Substitutions in a nanobody designed against a bacterial PqqD family protein

The target is a bacterial PqqD family protein, possibly a single domain of it. The site combines an exposed strand, a mostly hydrophobic patch on neighbouring helices, and several acidic residues.

Target sequence: MDFLDCCYQKDQSVVSRKIADEIILVPIRKNVGDLESIYTLDEIGAKIWELVDGKRKMKEIKNVLLEEFDVTEEQVVSDMKDFIGQLEVMGGIKLIVEK

Starting nanobody (VHH): QVQLQESGGGLVQPGGSLRLSCAASGFTFSKNYMYWVRQAPEKGLEWVSTILRSGDLTYYKDSVKGRFTVSRDNAKNTLYLQMNSLKPEDAAQYYCAKTKKRNLLTLIGDYYDLYRGQGTQVTVSS

The two are predicted to dock like this:
Amino acid sequence: MDFLDCCYQKDQSVVSRKIADEIILVPIRKNVGDLESIYTLDEIGAKIWELVDGKRKMKEIKNVLLEEFDVTEEQVVSDMKDFIGQLEVMGGIKLIVEK
Amino acid sequence: QVQLQESGGGLVQPGGSLRLSCAASGFTFSKNYMYWVRQAPEKGLEWVSTILRSGDLTYYKDSVKGRFTVSRDNAKNTLYLQMNSLKPEDAAQYYCAKTKKRNLLTLIGDYYDLYRGQGTQVTVSS
Repeated sequence: MDFLDCCYQKDQSVVSRKIADEIILVPIRKNVGDLESIYTLDEIGAKIWELVDGKRKMKEIKNVLLEEFDVTEEQVVSDMKDFIGQLEVMGGIKLIVEK
Repeated sequence: QVQLQESGGGLVQPGGSLRLSCAASGFTFSKNYMYWVRQAPEKGLEWVSTILRSGDLTYYKDSVKGRFTVSRDNAKNTLYLQMNSLKPEDAAQYYCAKTKKRNLLTLIGDYYDLYRGQGTQVTVSS
């Protein structure tokens, strides 16, 4: 399946908090041990996180990013793939498979 | 172009204090996470502290927690590191730094591909 046709939903294995103007993600999975890992999102990462809702395809999120930020399509798709991959590994999102 | 100029290093006795400053230019300081990193002669580059954009969130390597305080003044484009209770193992060249590329997701305590200044030397000896 092409990445831009994929749709993702947030998962409970990661909690998000907004402190001042920062968005912080904290994994809560016990299977990774007692890691106290704290991740921060830049403005683009924060926007992607906001837009992941189990309904939007990655193509739709890409189009929002291209309109709101001064980025090229090639760079934003590459950045989205890396970011989504990292969120999948930590368990923060999961792919929605339609039936 | 990114420019970072550290100052405030020097020779201090164990238990002493120093305050480092870093003047920044060539980028939007208030939109960037800032880092202090250090390097001792026989060691690689070591992360010391991270401060997020507003300055409200700060993080430290365990060995300096409680002794060092990072802060920033976004109006003056300046980063600070207050170092108290200095120990011989704190002796190093200290660098103010920022990442070269945008990172959508950053694990606190990691650093990659940094712009850094010339550094300022901190020496701790009796």

Numbering runs sequentially along each chain and follows no antibody scheme. The structures and binding changes below all come from computational modelling of the interface, not from measurement.

At the start, the binder's CDR3 loop forms backbone hydrogen bonds with target I38, T40 and D42, while CDR1 sits by target T40 and CDR2 by target E22. Each mutant is built on the running best, initially this design, and every substitution is in the binder.

1. Y33H changes a CDR1 tyrosine that rests on target T40 and hydrogen bonds to it and to the target L41 backbone. Predicted affinity after Y33H stands below that of the running best. Histidine keeps the T40 contacts but loses the L41 bond, perhaps for lack of reach. Contacts also shift elsewhere, including loss of the salt bridge from binder R102 to target D42, so the cause is uncertain.

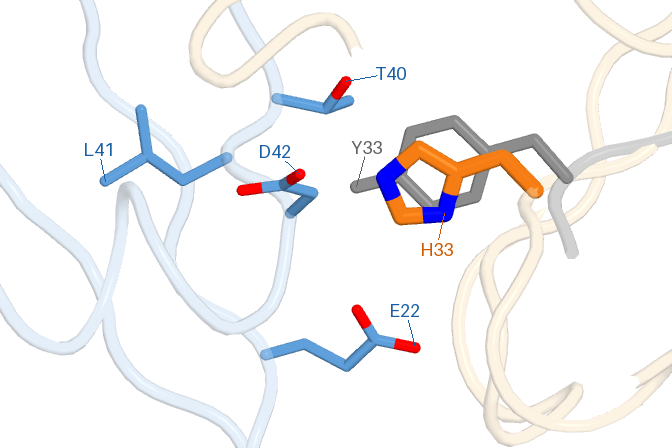
Y33H beside target E22, T40, L41 and D42, with the old side chain gray, the new one orange and target residues blue. Each close-up shows one of several predicted models, with close polar atoms joined by dashes; a bond that most other predictions lack is treated as absent in the text.

2. L107R replaces a CDR3 leucine lying against target S37 and Y39. In this variant, modelled binding is stronger than in the running best, and it is carried forward. Arginine keeps both contacts, and binder R53 gains a hydrogen bond to the target L41 backbone. Arginine's long stem plausibly preserves the packing while its charge suits an acidic target.

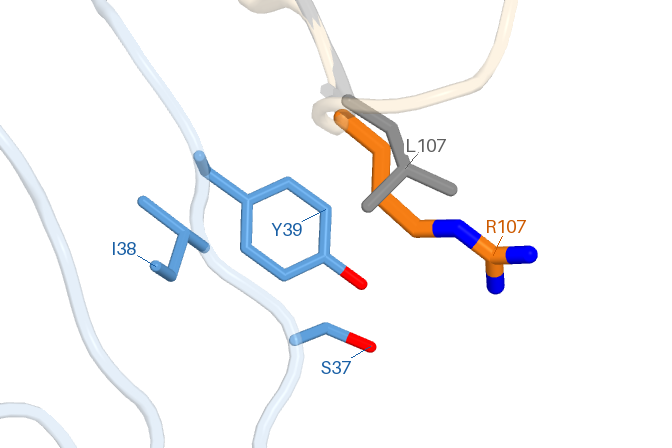
L107R beside target S37, I38 and Y39.

3. R107Y puts an aromatic ring in place of that arginine on target S37 and Y39. Versus the running best, this variant is predicted to be much the weaker binder. The model cannot place it reliably on the target, so there are no contacts to explain the drop.

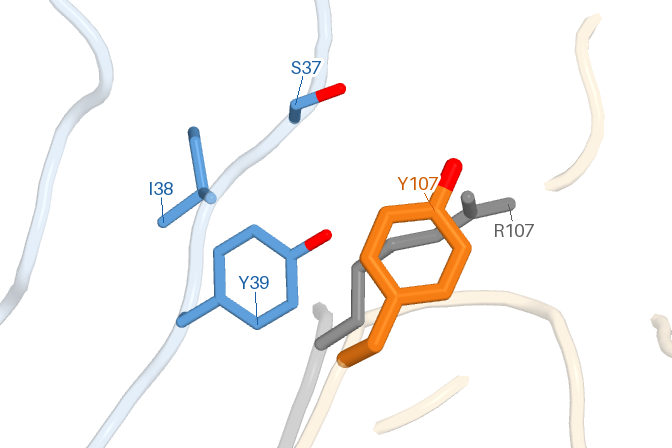
R107Y with target S37, I38 and Y39.

4. L104Q alters a CDR3 leucine that nestles among target I44, G45, D79 and F83 and bonds through its backbone to target D42. It is predicted to render the binder far less potent at binding. Glutamine retains these contacts and even adds a hydrogen bond to D79. That bond probably cannot repay the cost of taking a polar amide out of water into a largely greasy spot.

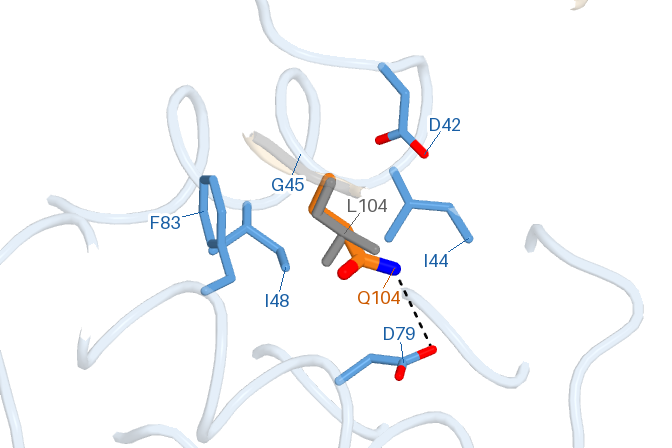
L104Q among target D42, I44, G45, I48, D79 and F83.

5. Y33D+D56L+L105I changes all three CDRs. Beforehand, binder Y33 bonds to target T40 and L41, binder D56 touches target A20, and binder L105 sits against target Y39, L41, F83, Q86 and L87. Computed affinity stands above that of the running best, so all three are kept.

I105 holds the leucine's contacts except L87, and L56 only grazes target I19 and A20. D33 loses the tyrosine's bonds and lies near the like charge of target E22. Binder S54 gains hydrogen bonds to E22, while binder L57 loses touch with it. No single substitution can be credited, and the gain could conceal a cost at D33.

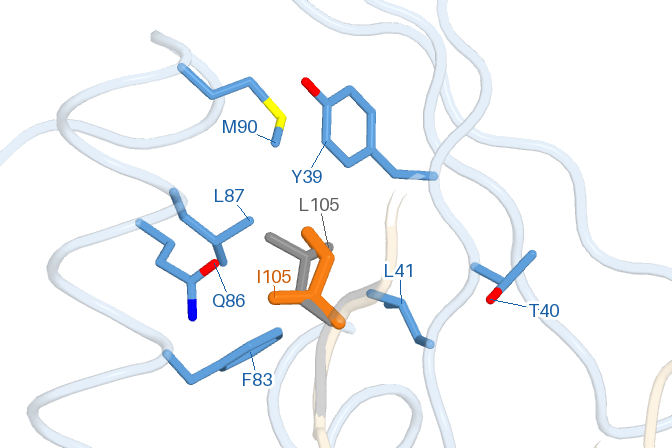
L105I among target Y39, L41, F83, Q86, L87 and M90.

6. G109T adds a side chain to a CDR3 glycine that has no lasting target contact. In this variant, the modelled bond with the target is far weaker than in the running best. Threonine does pick up a contact with target L35, but the loop may need a backbone shape that glycine adopts more easily.

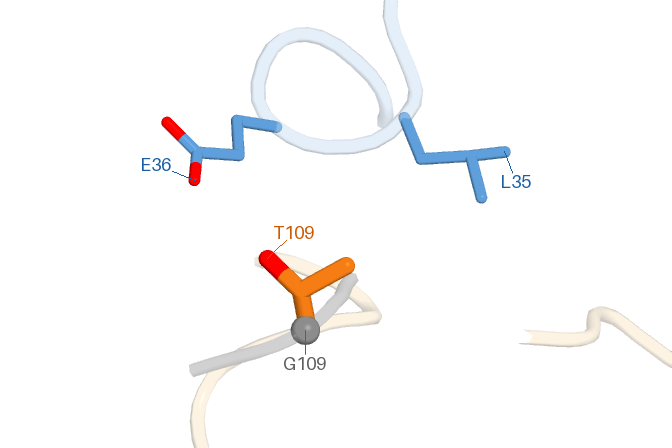
G109T near target L35 and E36.

7. Y111L changes another CDR3 residue without a persistent target contact. Versus the running best, this variant is predicted to be the stronger binder, and it is adopted. Leucine also stays off the target, but binder T106 gains a hydrogen bond to target T40. The benefit may be indirect, arising from how the loop settles.

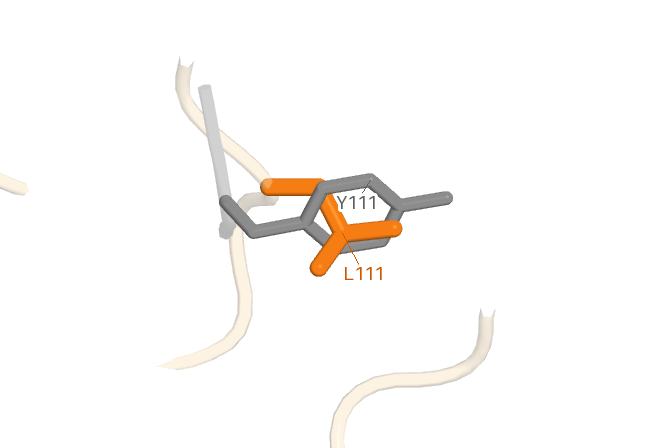
Y111L, with no target residue close enough to draw.

8. I108L swaps isomers at a CDR3 position that pairs with the target I38 backbone and leans on target I38 and T40. It is expected to make the binder less potent. Leucine keeps the same partners, though neighbouring binder R107 loses its packing against target S37. Isoleucine's branching near the backbone may better support an extended strand.

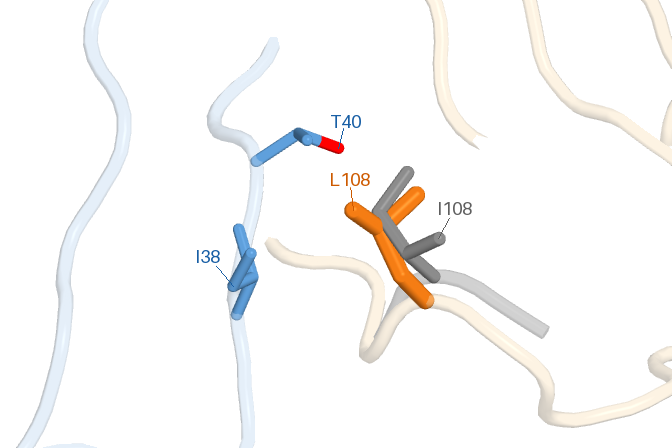
I108L against target I38 and T40.

9. I105Q puts an amide where the CDR3 isoleucine meets target Y39, L41, F83 and Q86. Predicted affinity falls far below that of the running best. No dependable binding arrangement emerges, so a mismatch between a polar group and this mostly hydrophobic patch is only an inference.

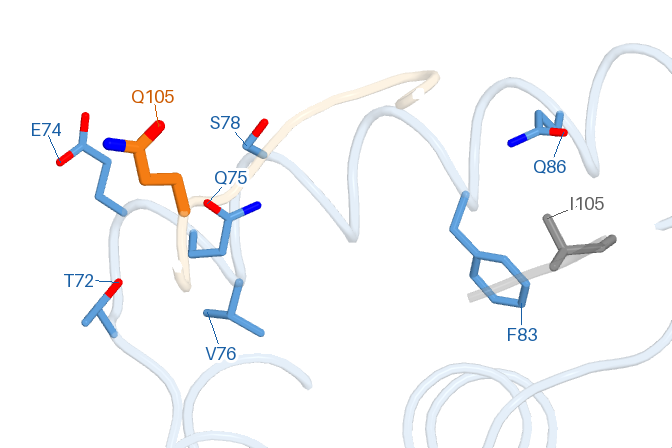
I105Q overlaid on the earlier design's pose, with target residues including V76, S78, F83 and Q86.

10. R107P replaces the arginine, which by now hydrogen bonds to target S37 as well as lying against S37 and Y39. Modelled binding in this variant is much weaker than in the running best. Proline keeps only Y39, and binder R53, Y59 and T106 each lose contact at some point of the interface, though binder D33 gains a bond to target T40. Proline likely both lacks the reach and strains the paired strand.

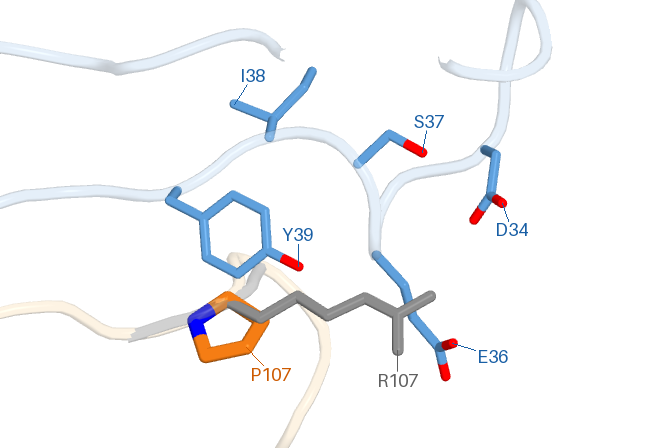
R107P near target D34, E36, S37, I38 and Y39.

11. T106M changes a CDR3 threonine that bonds to target T40 through both backbone and side chain. Versus the running best, the variant is predicted to be about an equally good binder, and T106 stays. Methionine retains just the backbone bond, which suggests that the main chain matters more here than the hydroxyl.

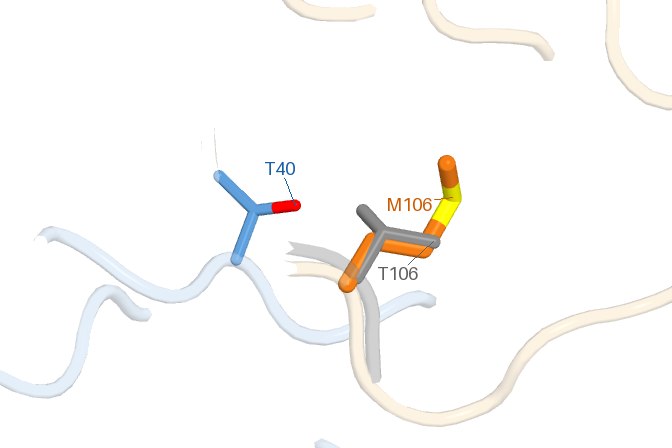
T106M beside target T40.

12. R53Y+S54E+L57N reworks CDR2. Binder R53 hydrogen bonds with target D21, E22 and L41 and rests against E22 and D42, binder S54 bonds to target E22, and binder L57 touches target I19. The combination is predicted to leave the binder far less potent. The model finds no trustworthy placement. Removing a positive charge and adding a negative one beside target acids is a plausible cause, but the effects cannot be separated.

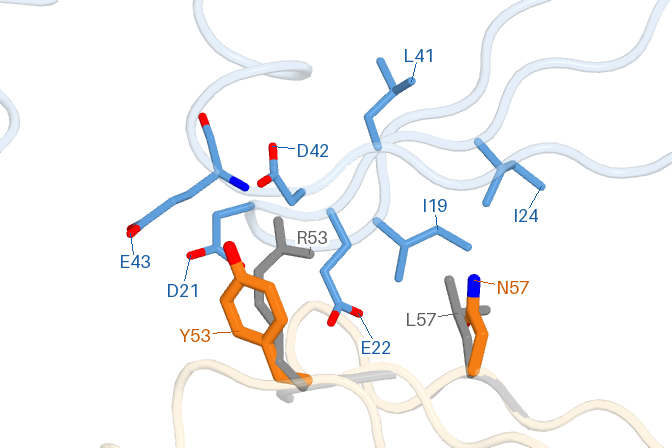
R53Y and L57N overlaid on the earlier design's pose, with target residues including I19, D21, E22 and D42.

13. R53W+N103S+R107Y replaces that same CDR2 arginine, a CDR3 asparagine that just brushes target D42, and the arginine on target S37 and Y39. Computed affinity stands far below that of the running best. W53 still contacts target D21 and E22 but loses the bonds to the target D21 and L41 backbones. S103 remains marginal, and Y107 keeps its packing without the S37 hydrogen bond. R107Y alone was already very costly in mutant 3, so the share of the other two is unclear.

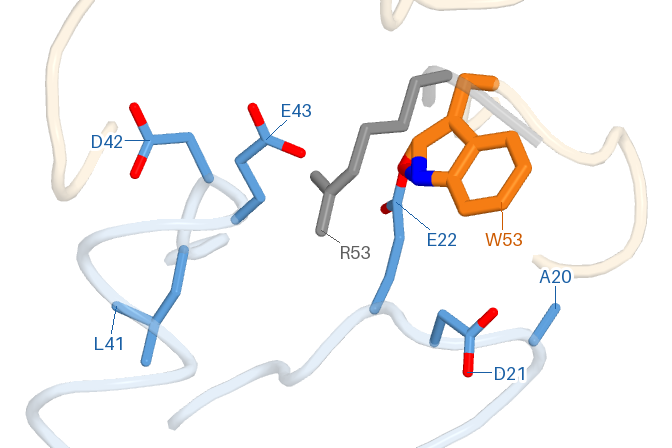
R53W near target A20, D21, E22, L41, D42 and E43.

14. R107N substitutes a short, neutral amide for the arginine on target S37 and Y39. In this variant, predicted binding is far weaker than in the running best. Asparagine touches only Y39. Target T40 loses its packing with binder I108 and its side-chain bond with binder T106, while gaining a bond from binder D33. Polarity alone seems no replacement for arginine's length and charge.

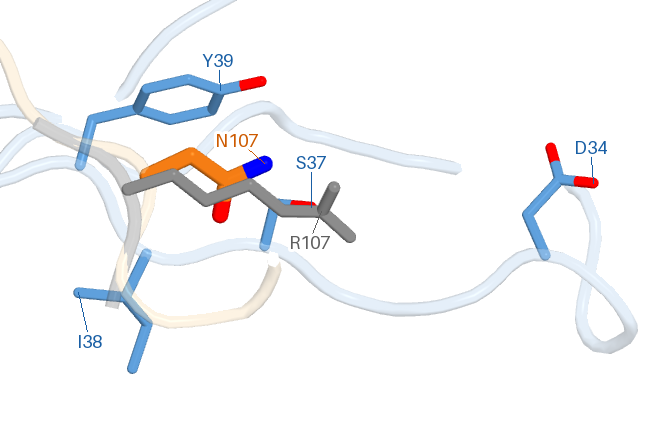
R107N near target D34, S37, I38 and Y39.

15. I105W enlarges the side chain facing target Y39, L41, F83 and Q86. Versus the running best, this variant is expected to be the weaker binder. Tryptophan keeps those partners, reaches target L25, L87 and M90, and hydrogen bonds to Q86. The added contacts do not explain the loss, though the ring may be too bulky to sit comfortably.

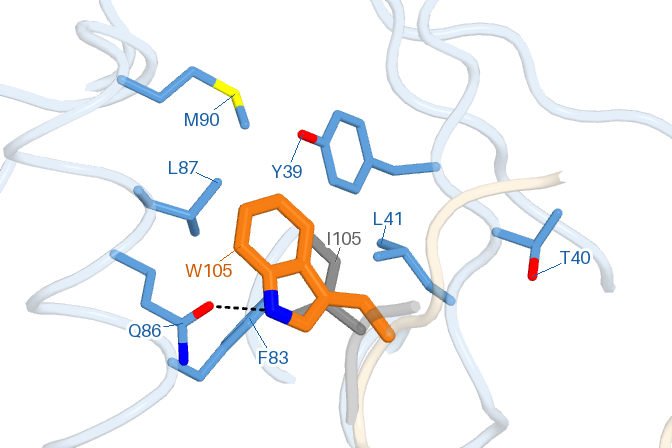
I105W among target Y39, L41, F83, Q86, L87 and M90.

16. S54G+I105F+R107G changes the serine bonded to target E22, the isoleucine in the hydrophobic patch, and the arginine on target S37 and Y39. In the model, this renders the binder far less potent, with no convincing bound structure. Losing R107 fits the earlier results, but any of the three could contribute.

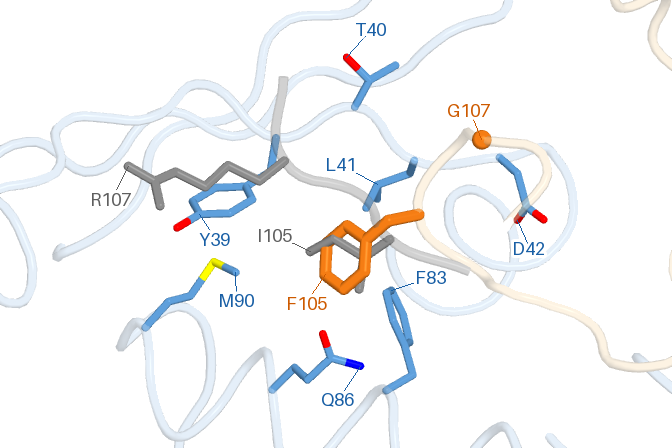
I105F and R107G with target residues including Y39, L41, F83, Q86 and M90.

The best design overall is mutant 7, which carries Y33D+D56L+L105I+L107R+Y111L. It is predicted to bind far better than the starting nanobody, and its interface is modelled with confidence.

Final sequence: QVQLQESGGGLVQPGGSLRLSCAASGFTFSKNDMYWVRQAPEKGLEWVSTILRSGLLTYYKDSVKGRFTVSRDNAKNTLYLQMNSLKPEDAAQYYCAKTKKRNLITRIGDLYDLYRGQGTQVTVSS

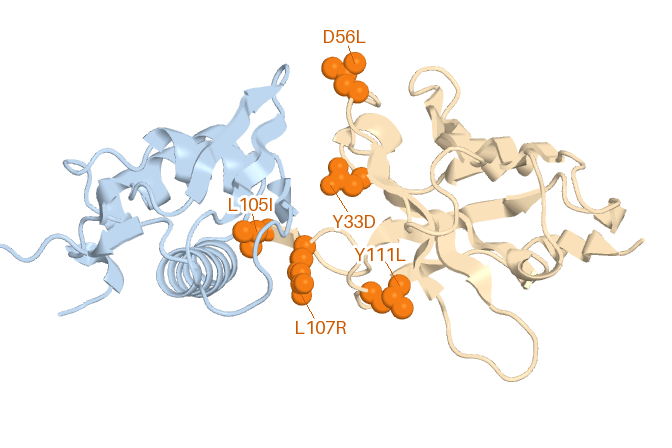
The final complex, with the target pale blue, the binder pale orange and side chains that differ from the start as orange spheres.

For this target, the predictions favor a CDR3 whose backbone at 104, 106 and 108 pairs with target D42, T40 and I38. They favor medium-sized aliphatic side chains at binder 104 and 105 against the patch around target F83, arginine at binder 107 over target S37 and Y39, and isoleucine at binder 108. Binder 106 tolerates methionine as well as threonine, and just off the interface the preferred residues are glycine at 109 and leucine at 111. In CDR2, binder R53 and S54 supply hydrogen bonds around target E22, although neither is tested alone.

The predictions argue against glutamine at binder 104 or 105, tryptophan at 105, short or ring-shaped replacements for R107, and probably extra negative charge on the CDR2 residues facing target E22. Added contacts alone are a poor guide here, since L104Q, G109T and I105W all gain some while losing predicted affinity.